Side-chain swaps in an antibody Fv against an HMA domain protein

The target is an HMA (heavy-metal-associated) domain-containing protein from Lapidilactobacillus, and the binder is an antibody Fv.

Target sequence: MEQLTITLEPLACQSCFEQIQDALEQQPGVGEVAAYFKTNKLVIQFNLKSTSDAELEKVVTSMGYNVAKTSVAR

Starting Fv: VH: QITLKESGPTLVKPTQTLTLTCTVSGFSLTSAFVHWIRQPPGKALEWLGVISILGVTRYNAAFMSRLTITKDNSKNQVVLTMNNMDPVDTATYYCARDLPGRQAFDYWGQGTLVTVSS VL: DIQMTQSPSSLSASVGDRVTITCKASQDVNIFVAWYQQKPGKAPKLLIYDASTRHTGVPDRFSGSGYGTDFTFTISSLQPEDIATYFCQQGFSRPFTFGQGTKLEIK

Backbone model:
Amino acid sequence: MEQLTITLEPLACQSCFEQIQDALEQQPGVGEVAAYFKTNKLVIQFNLKSTSDAELEKVVTSMGYNVAKTSVAR
Amino acid sequence: QITLKESGPTLVKPTQTLTLTCTVSGFSLTSAFVHWIRQPPGKALEWLGVISILGVTRYNAAFMSRLTITKDNSKNQVVLTMNNMDPVDTATYYCARDLPGRQAFDYWGQGTLVTVSS
Amino acid sequence: DIQMTQSPSSLSASVGDRVTITCKASQDVNIFVAWYQQKPGKAPKLLIYDASTRHTGVPDRFSGSGYGTDFTFTISSLQPEDIATYFCQQGFSRPFTFGQGTKLEIK
């Protein structure tokens, strides 16, 4: 499993992160999704054979949320 | 024109299962979240749960053991199932729309009163 | 769960009066408060979201303000058609929670 960290432009509501978690958890190849609303981060475990960091970022932006940066760790 | 409409039985006996259907028009279930919210007579509204754009469900912990929300995007329907009804569950039940990022319910159904009694 | 405590529970005012209703959250909800109007036998209608943003088609006499835990809803000049119950709602954290409502009457 790979780890994607998405840092969003500042969001000030926990339920906003919960909406994004719900959507990411439905994506094929996604494991755990952790939301850190105080630091505006989502940490996503995913399988490169089933999805990509680019596809997961697109899920977030398609919901109307702005992504400030991403990083992938192996 | 955006509309939501609840339909189903208005009288249920204790221990029975309630099934309510929310039929939507004027928007796609693939672009909005649908929530179920109830209002017991003379009391505050209570949020029951949500089904997301992608069909992921989340429930209020107070009801989650008894509550199921499903949807059929092609039929424009969201279905609430609530098991083991009790007289305290007597309420008007609403479905309502929430757009991503809004965190507020911009369109509501007219509501349906469900009475739970012997 | 975040509790929303609304005051007053009922209010009587004359046409043309300025009406103020308050909502207090049990913890910080930032700006994520909405206000609804509900007439007897009808569904709630969204008036204000994000504490102060009017929903489309809502008359200018309705306004909201607040941040954190203390929120205010105002009708600047009460009209006869404004007879209703008004509710606040927090959208900061699930479960979403509602104030108990303020019943507004014209005297």

The site spans helices and neighboring loops. One helix carries Gln14, Ser15, Gln19 and the acidic pair Glu18 and Asp22, and another presents Met63. The loops contribute Ala12, Cys13, Phe37, Gly64 and Tyr65.

Antibody residues take the prefix H: for the heavy chain or L: for the light chain, while target residues have none. Numbering is sequential along each chain and follows no antibody scheme. Each mutant is compared with the parent sequence, meaning the best design up to that point. Every gain, loss or neutral effect described here, like every structure, is computed rather than measured.

1. L:R94D is predicted to bind far worse. In the parent sequence, L:Arg94 of CDR-L3 lies against Glu18 and forms salt bridges with Glu18 and Asp22. The mutant has no reliable modelled pose, but aspartate would bring a negative charge toward this acidic pair, probably turning attraction into repulsion.

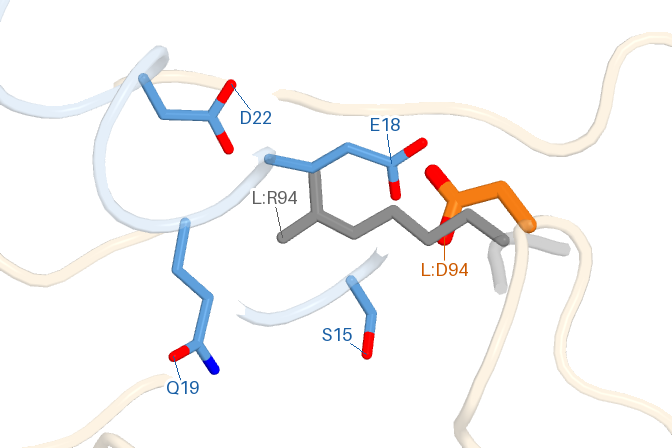
L:R94D overlaid on the parent pose near Ser15, Glu18, Gln19 and Asp22, with the old side chain in gray, the new one in orange and target residues in blue. Here and below, any dashes link polar atoms that lie close in one sampled model; the description keeps to bonds found in a majority of the models.

2. With L:R94K, predicted affinity decreases. Lysine keeps the positive charge, which may explain why the loss is milder than with aspartate. It is shorter than arginine and lacks the flat guanidinium group, so it may fit less well beside Glu18 and Asp22, although its placement is uncertain.

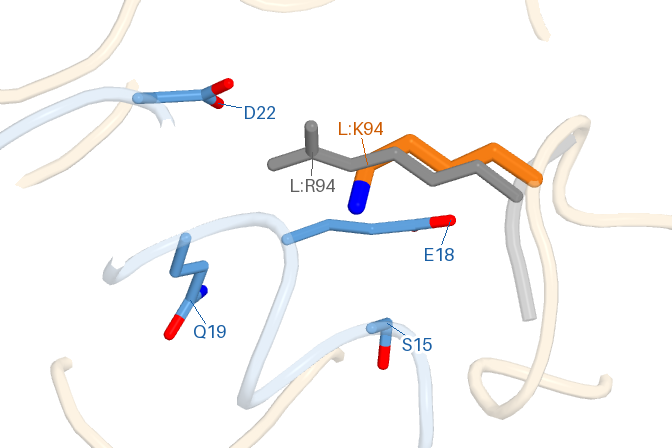
L:R94K overlaid on the parent pose, with Ser15, Glu18, Gln19 and Asp22.

3. The swap H:F33N is predicted to diminish binding sharply. The ring of H:Phe33 in CDR-H1 rests on Gln19 and Met63. A small polar amide is plausibly a poor partner for methionine, but the mutant cannot be placed well enough to check this.

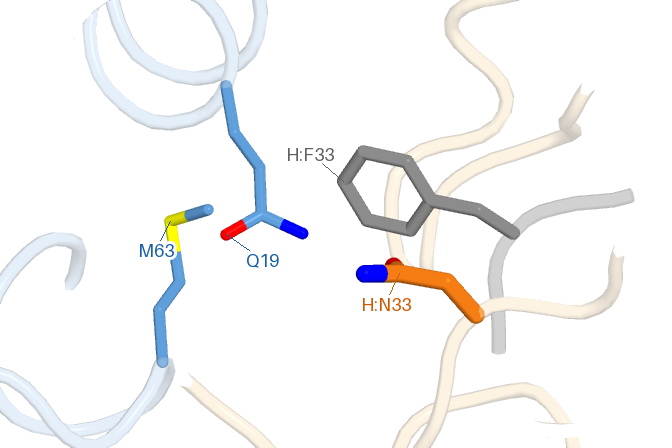
H:F33N beside target residues Gln19 and Met63.

4. L:R94P brings a large decrease in predicted affinity. Proline cannot replace the salt bridges from L:Arg94 to Glu18 and Asp22, and its ring restricts the backbone of CDR-L3. Either could matter, and no dependable structure is available to separate them.

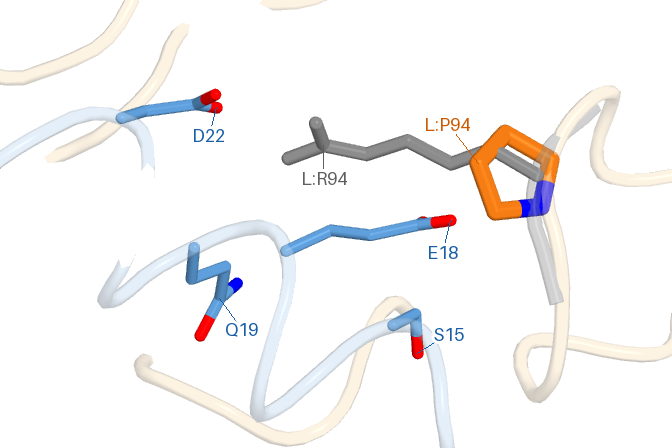
L:R94P superimposed on the parent pose near Ser15, Glu18, Gln19 and Asp22.

5. Together, H:Q103P and L:F32A are predicted to boost binding. H:Gln103 in CDR-H3 lies against Cys13, Ser15 and Cys16 and hydrogen-bonds to Ser15 and Gln19, whereas proline keeps only the Cys13 contact. In CDR-L1, L:Phe32 covers Ala12 and Cys13, while alanine just grazes Ala12. Elsewhere, H:Pro100 gains contact with Met63 and L:Ile31 with Ala12, so the smaller residues may let the loops settle differently. Neither swap can be credited alone, and both enter the parent sequence.

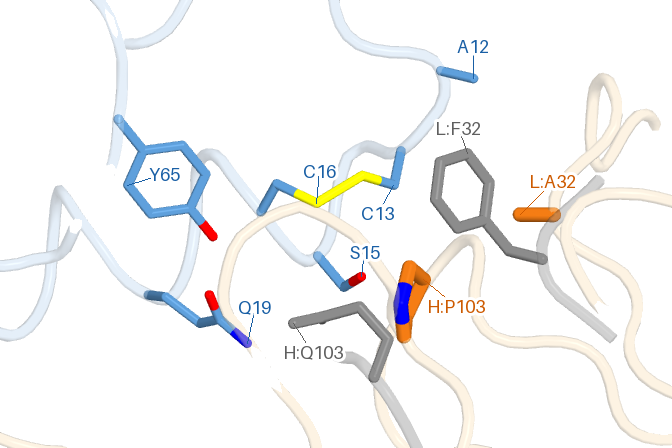
H:Q103P and L:F32A with Ala12, Cys13, Ser15, Cys16, Gln19 and Tyr65.

6. The mutant carrying H:F33Y and L:V29K is predicted to bind much worse. Tyrosine adds a hydroxyl to the ring that meets Gln19 and Met63, and lysine puts a charge where L:Val29 lightly brushes Ala12. The hydroxyl may be hard to accommodate, or lysine may unsettle CDR-L1, but the modelled complex is too uncertain to say.

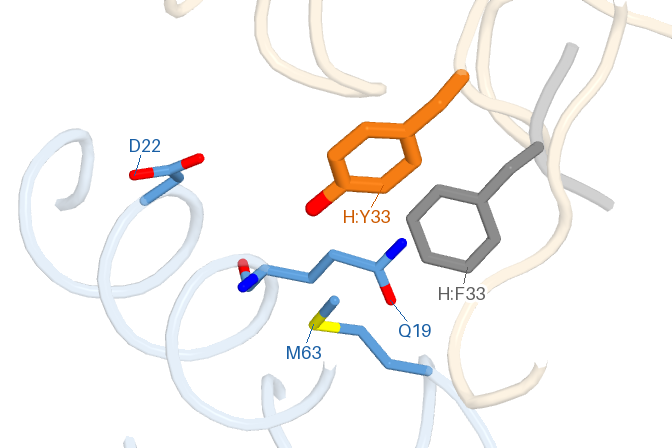
H:F33Y with target residues Gln19, Asp22 and Met63.

7. Predicted affinity decreases steeply with H:G101Y and L:N30L. In the parent sequence, the backbone of H:Gly101 hydrogen-bonds to Tyr65, and L:Asn30 sits against Ala12. The mutant's contacts are unresolved. Glycine allows backbone shapes that other residues resist, so tyrosine could distort CDR-H3, though the leucine may also contribute.

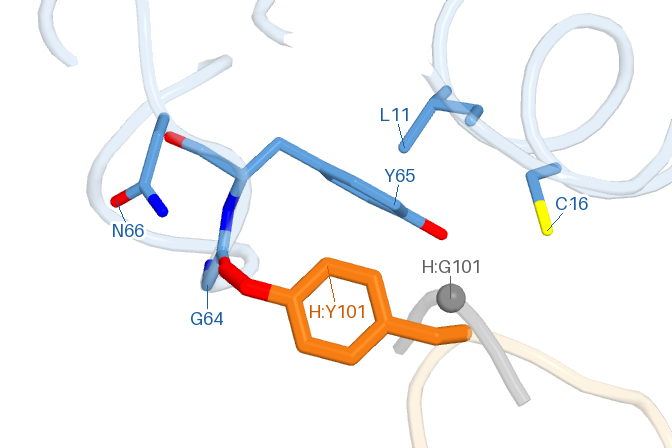
H:G101Y among Leu11, Cys16, Gly64, Tyr65 and Asn66.

8. Combining H:R58V with H:P100M is predicted to diminish binding greatly. H:Arg58 in CDR-H2 leans on Asp22 and forms a salt bridge with it, which valine cannot do. H:Pro100 fits against Met63, Gly64 and Tyr65, and methionine replaces its rigid ring with a flexible chain. Both changes could be costly, but no trustworthy pose emerges.

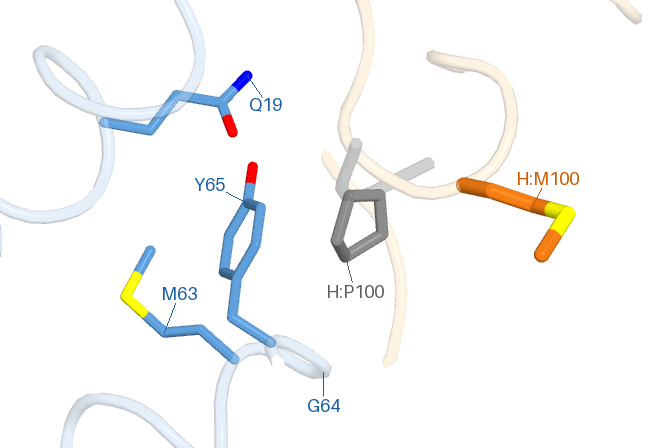
H:P100M overlaid on the parent pose, with Gln19, Met63, Gly64 and Tyr65.

9. H:F33T leaves predicted affinity about the same. Threonine gives up the ring's contact with Met63 and only skims Gln19, so an aromatic residue appears dispensable here. Its branched, partly nonpolar shape may suit the position better than asparagine does, though the contacts do not explain the difference. The parent sequence keeps H:Phe33.

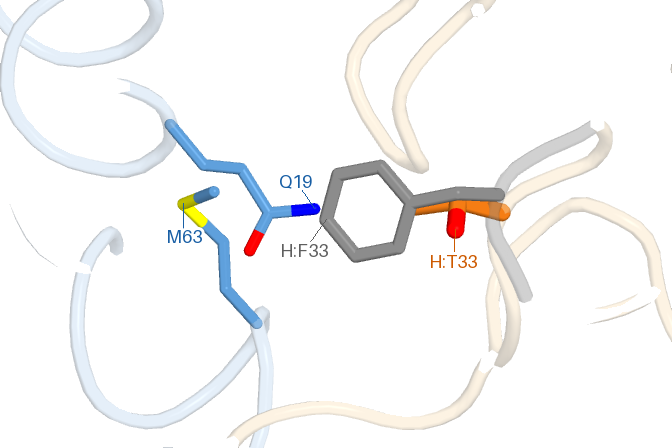
H:F33T next to target residues Gln19 and Met63.

10. With L:A32V, predicted affinity increases. Alanine hardly reaches Ala12, while valine nestles against both Ala12 and Cys13, probably filling space without the bulk of a ring. L:Arg94 also gains backbone-mediated hydrogen bonds with Glu18. In exchange, H:Pro100 loses Met63, H:Gly101 loses its bond to Tyr65, and L:Asn30 eases away from Ala12. L:Val32 joins the parent sequence.

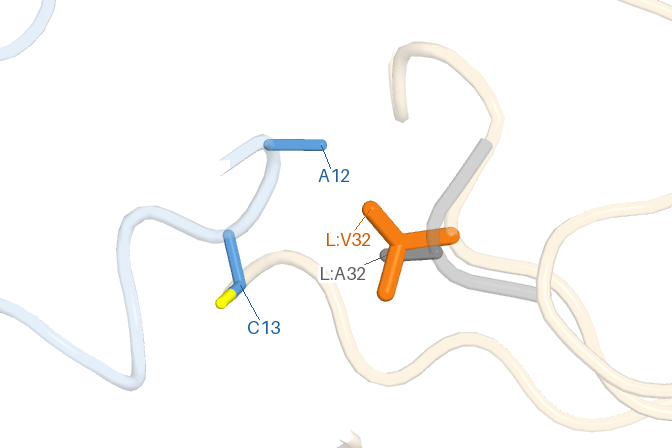
L:A32V beside target residues Ala12 and Cys13.

11. The pair H:P100L and L:F92Y is predicted to bind far worse. H:Pro100 lies on Gly64 and Tyr65, but leucine finds no lasting contact. L:Tyr92 retains the phenylalanine's packing with Gln14 and Phe37 and its backbone bonds to Gln14 and Ser15, and also reaches Ala12 and Cys13. H:Arg58 gains packing against Asp22, while H:Pro103 leaves Cys13 and L:Arg94 loses its backbone-mediated bonds with Glu18. The loosening of CDR-H3 may outweigh the added contacts.

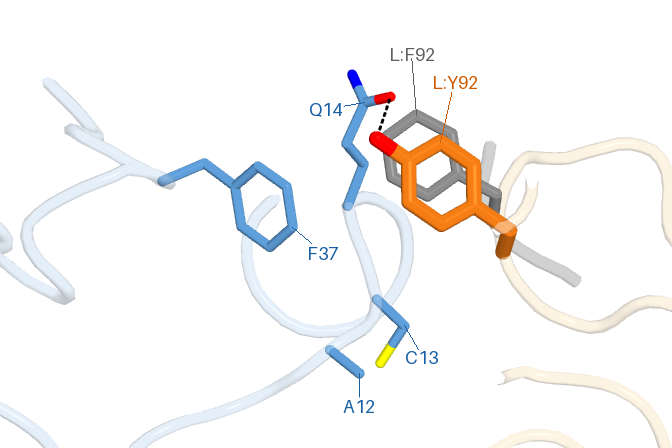
L:F92Y with Ala12, Cys13, Gln14 and Phe37.

12. H:R102P with L:R94L is predicted to diminish binding severely. Neither arginine nor proline at H:102 touches the target consistently. L:Leu94 meets Ser15 but gives up the salt bridges to Glu18 and Asp22 and the hydrogen bonds with Glu18. H:Pro100 also comes off Gly64 and Tyr65, perhaps because the new proline reshapes its loop. Added contacts from L:Asn30 and L:Phe92 to Ala12 apparently do not compensate.

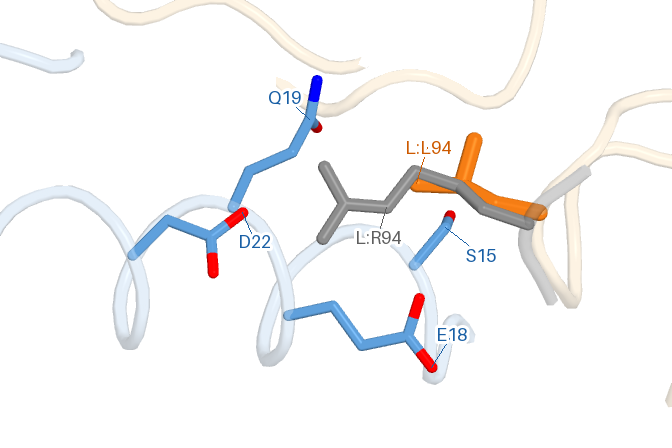
L:R94L near Ser15, Glu18, Gln19 and Asp22.

13. For H:P100G plus L:R94K, predicted affinity decreases greatly, and the binding arrangement is uncertain. Glycine removes the ring that meets Gly64 and Tyr65 and probably makes CDR-H3 more mobile. Lysine in place of L:Arg94, the partner of Glu18 and Asp22, is already unfavorable alone in mutant 2, so both swaps may contribute.

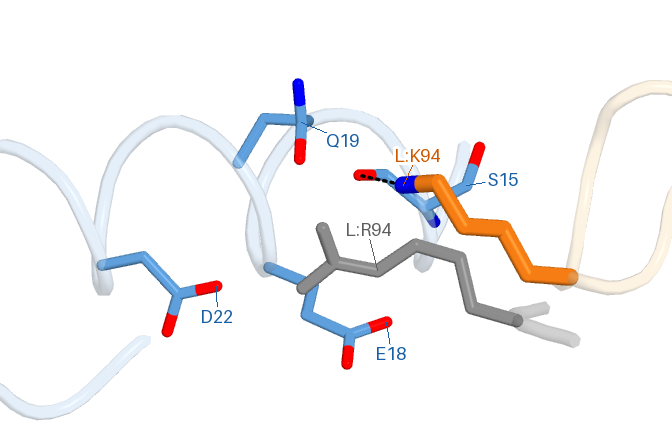
L:R94K shown with Ser15, Glu18, Gln19 and Asp22.

14. The mutant with H:R58K and L:R94F is predicted to bind better. Where H:Arg58 pairs only with Asp22, lysine lies along Glu18 and forms salt bridges with both acids. L:Phe94 gives up the arginine's polar contacts and rests on Ser15 and Gln19. H:Gly101 regains its bond to Tyr65, and L:Phe92 reaches Ala12. The heavy chain seems to take over the charge pairing, freeing L:94 for packing. Both swaps pass into the parent sequence.

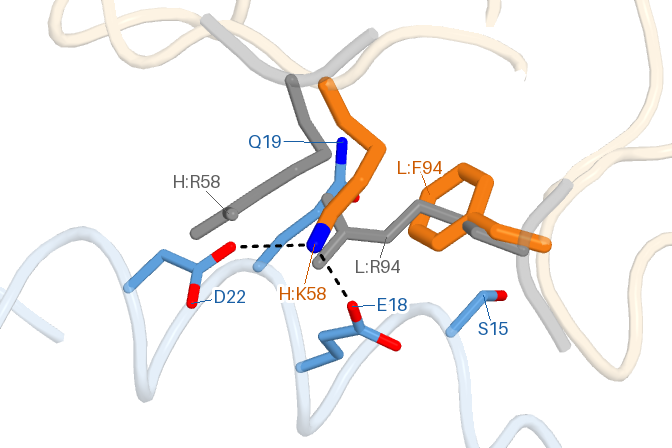
L:R94F and H:R58K with Ser15, Glu18, Gln19 and Asp22.

15. L:N30Y and L:F94L together cause a large decrease in predicted affinity. L:Tyr30 reaches Phe37, whereas asparagine only grazes Ala12. L:Leu94 keeps Ser15 but loses Gln19, and H:Lys58 loses its packing and salt bridge with Glu18. The phenylalanine ring may help position that lysine, although an effect of the tyrosine cannot be excluded.

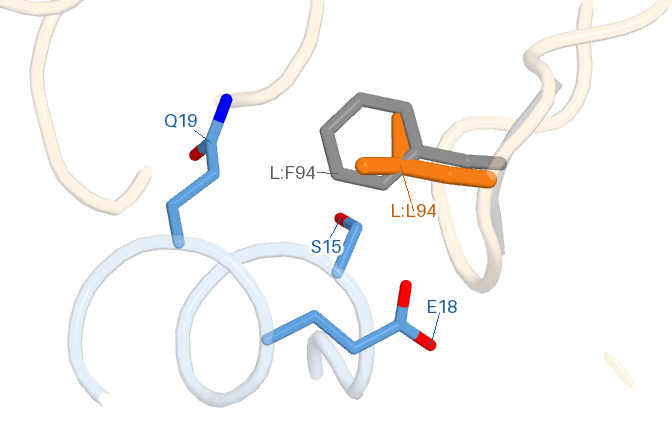
L:F94L beside Ser15, Glu18 and Gln19.

16. H:V56E with L:V32G is predicted to bind worse. H:Val56 in CDR-H2 lies across Asp22, Ala23 and Gln26, while glutamate keeps only Gln26, possibly because Asp22 repels it. Glycine at L:32 loses the valine's hold on Ala12 and Cys13. Each swap removes a compact nonpolar contact, and their shares of the loss are unknown.

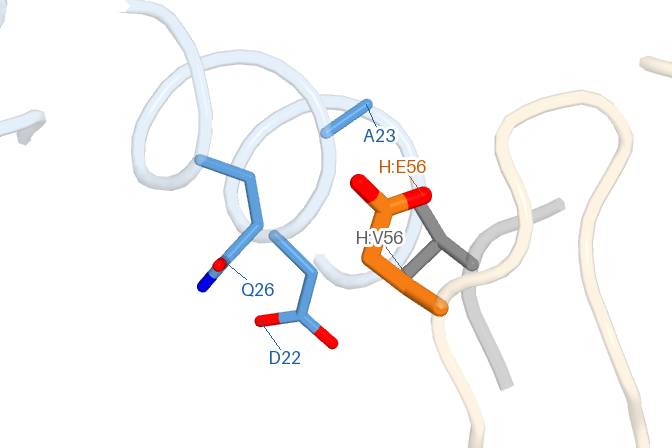
H:V56E with Asp22, Ala23 and Gln26.

17. The swaps H:P100M and L:V32F are predicted to diminish binding strongly. Methionine keeps Tyr65 and trades Gly64 for Met63, and phenylalanine adds Leu11 to the contacts with Ala12 and Cys13. However, H:Gly101 loses its bond to Tyr65, H:Lys58 packs less closely against Glu18, and L:Phe92 shifts from Ala12 to Cys13. The larger side chains may gain their contacts by displacing other parts of the interface.

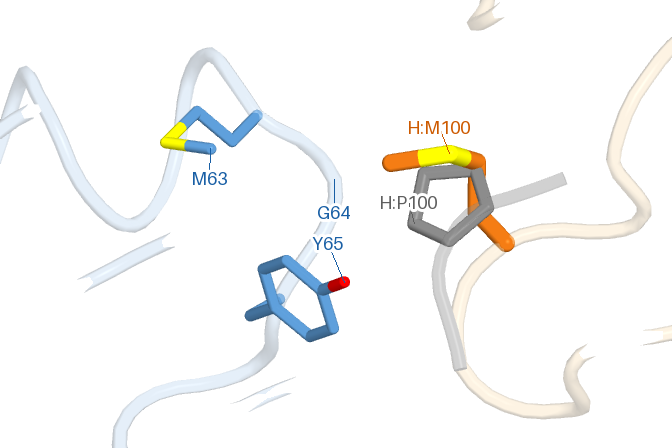
H:P100M near Met63, Gly64 and Tyr65.

18. With H:P100L and L:F92T, the Fv is predicted to bind far worse and has no well-defined pose. Leucine again replaces the proline that meets Gly64 and Tyr65. Threonine could in principle keep the backbone bonds to Gln14 and Ser15, but it is probably too small to span Ala12, Gln14 and Phe37 as L:Phe92 does.

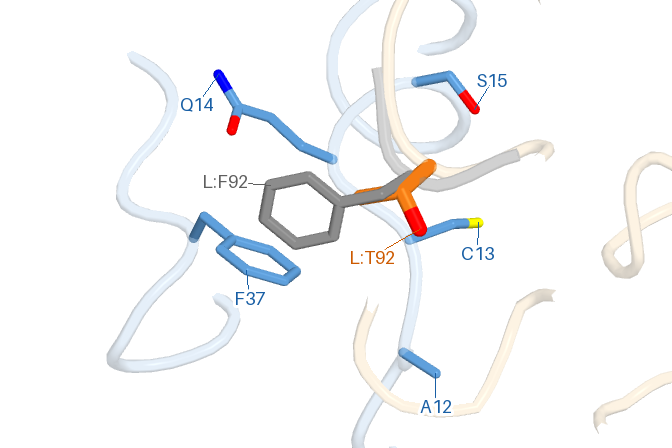
L:F92T among Ala12, Cys13, Gln14, Ser15 and Phe37.

The best design overall is mutant 14, which differs from the start by H:R58K, H:Q103P, L:F32V and L:R94F. It is predicted to bind far better than the starting Fv, and its interface is modelled with confidence.

Final Fv: VH: QITLKESGPTLVKPTQTLTLTCTVSGFSLTSAFVHWIRQPPGKALEWLGVISILGVTKYNAAFMSRLTITKDNSKNQVVLTMNNMDPVDTATYYCARDLPGRPAFDYWGQGTLVTVSS VL: DIQMTQSPSSLSASVGDRVTITCKASQDVNIVVAWYQQKPGKAPKLLIYDASTRHTGVPDRFSGSGYGTDFTFTISSLQPEDIATYFCQQGFSFPFTFGQGTKLEIK

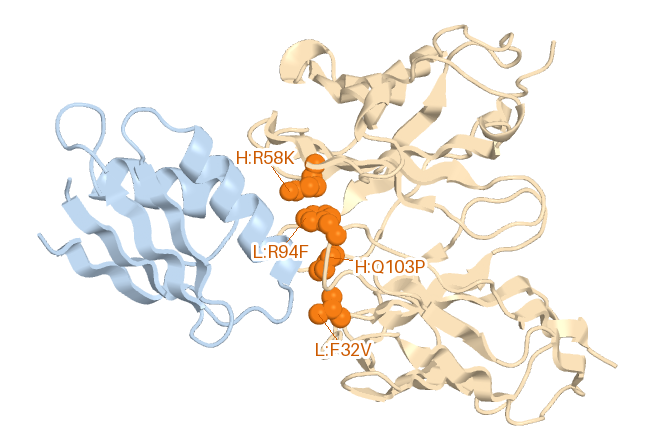
The whole final complex, with the target in pale blue, the binder in pale orange and side chains that differ from the start as orange spheres.

Against this target, the predictions favor a positive charge that reaches both Glu18 and Asp22. The preferred arrangement combines H:Lys58 with an aromatic L:Phe94 over Ser15 and Gln19, a benefit seen only as a pair. Nearby, they favor keeping the small nonpolar H:Val56 against the helix. The rest of the CDR-L3 contact comes from backbone hydrogen bonds at L:Gly91 and L:Phe92, with the L:Phe92 ring reaching Phe37 and L:Phe96 resting on Ser15.

Around Ala12 and Cys13, the predictions favor compact residues: valine over alanine at L:32, alongside proline at H:103. They also support keeping H:Pro100 and H:Gly101 against the Gly64 and Tyr65 loop, although every replacement there comes with a second swap. H:Phe33, H:Ile53 and H:Leu54 give Met63 a nonpolar cover, and threonine is tolerated at H:33.

The clearest things to avoid are asparagine at H:33 and aspartate, proline or lysine at L:94. Paired swaps also argue against leucine at L:94, an acid at H:56, and either glycine or a bulky ring at L:32. An added contact is best judged by what happens to the whole interface, since several mutants touch more of the target locally and still lose predicted affinity.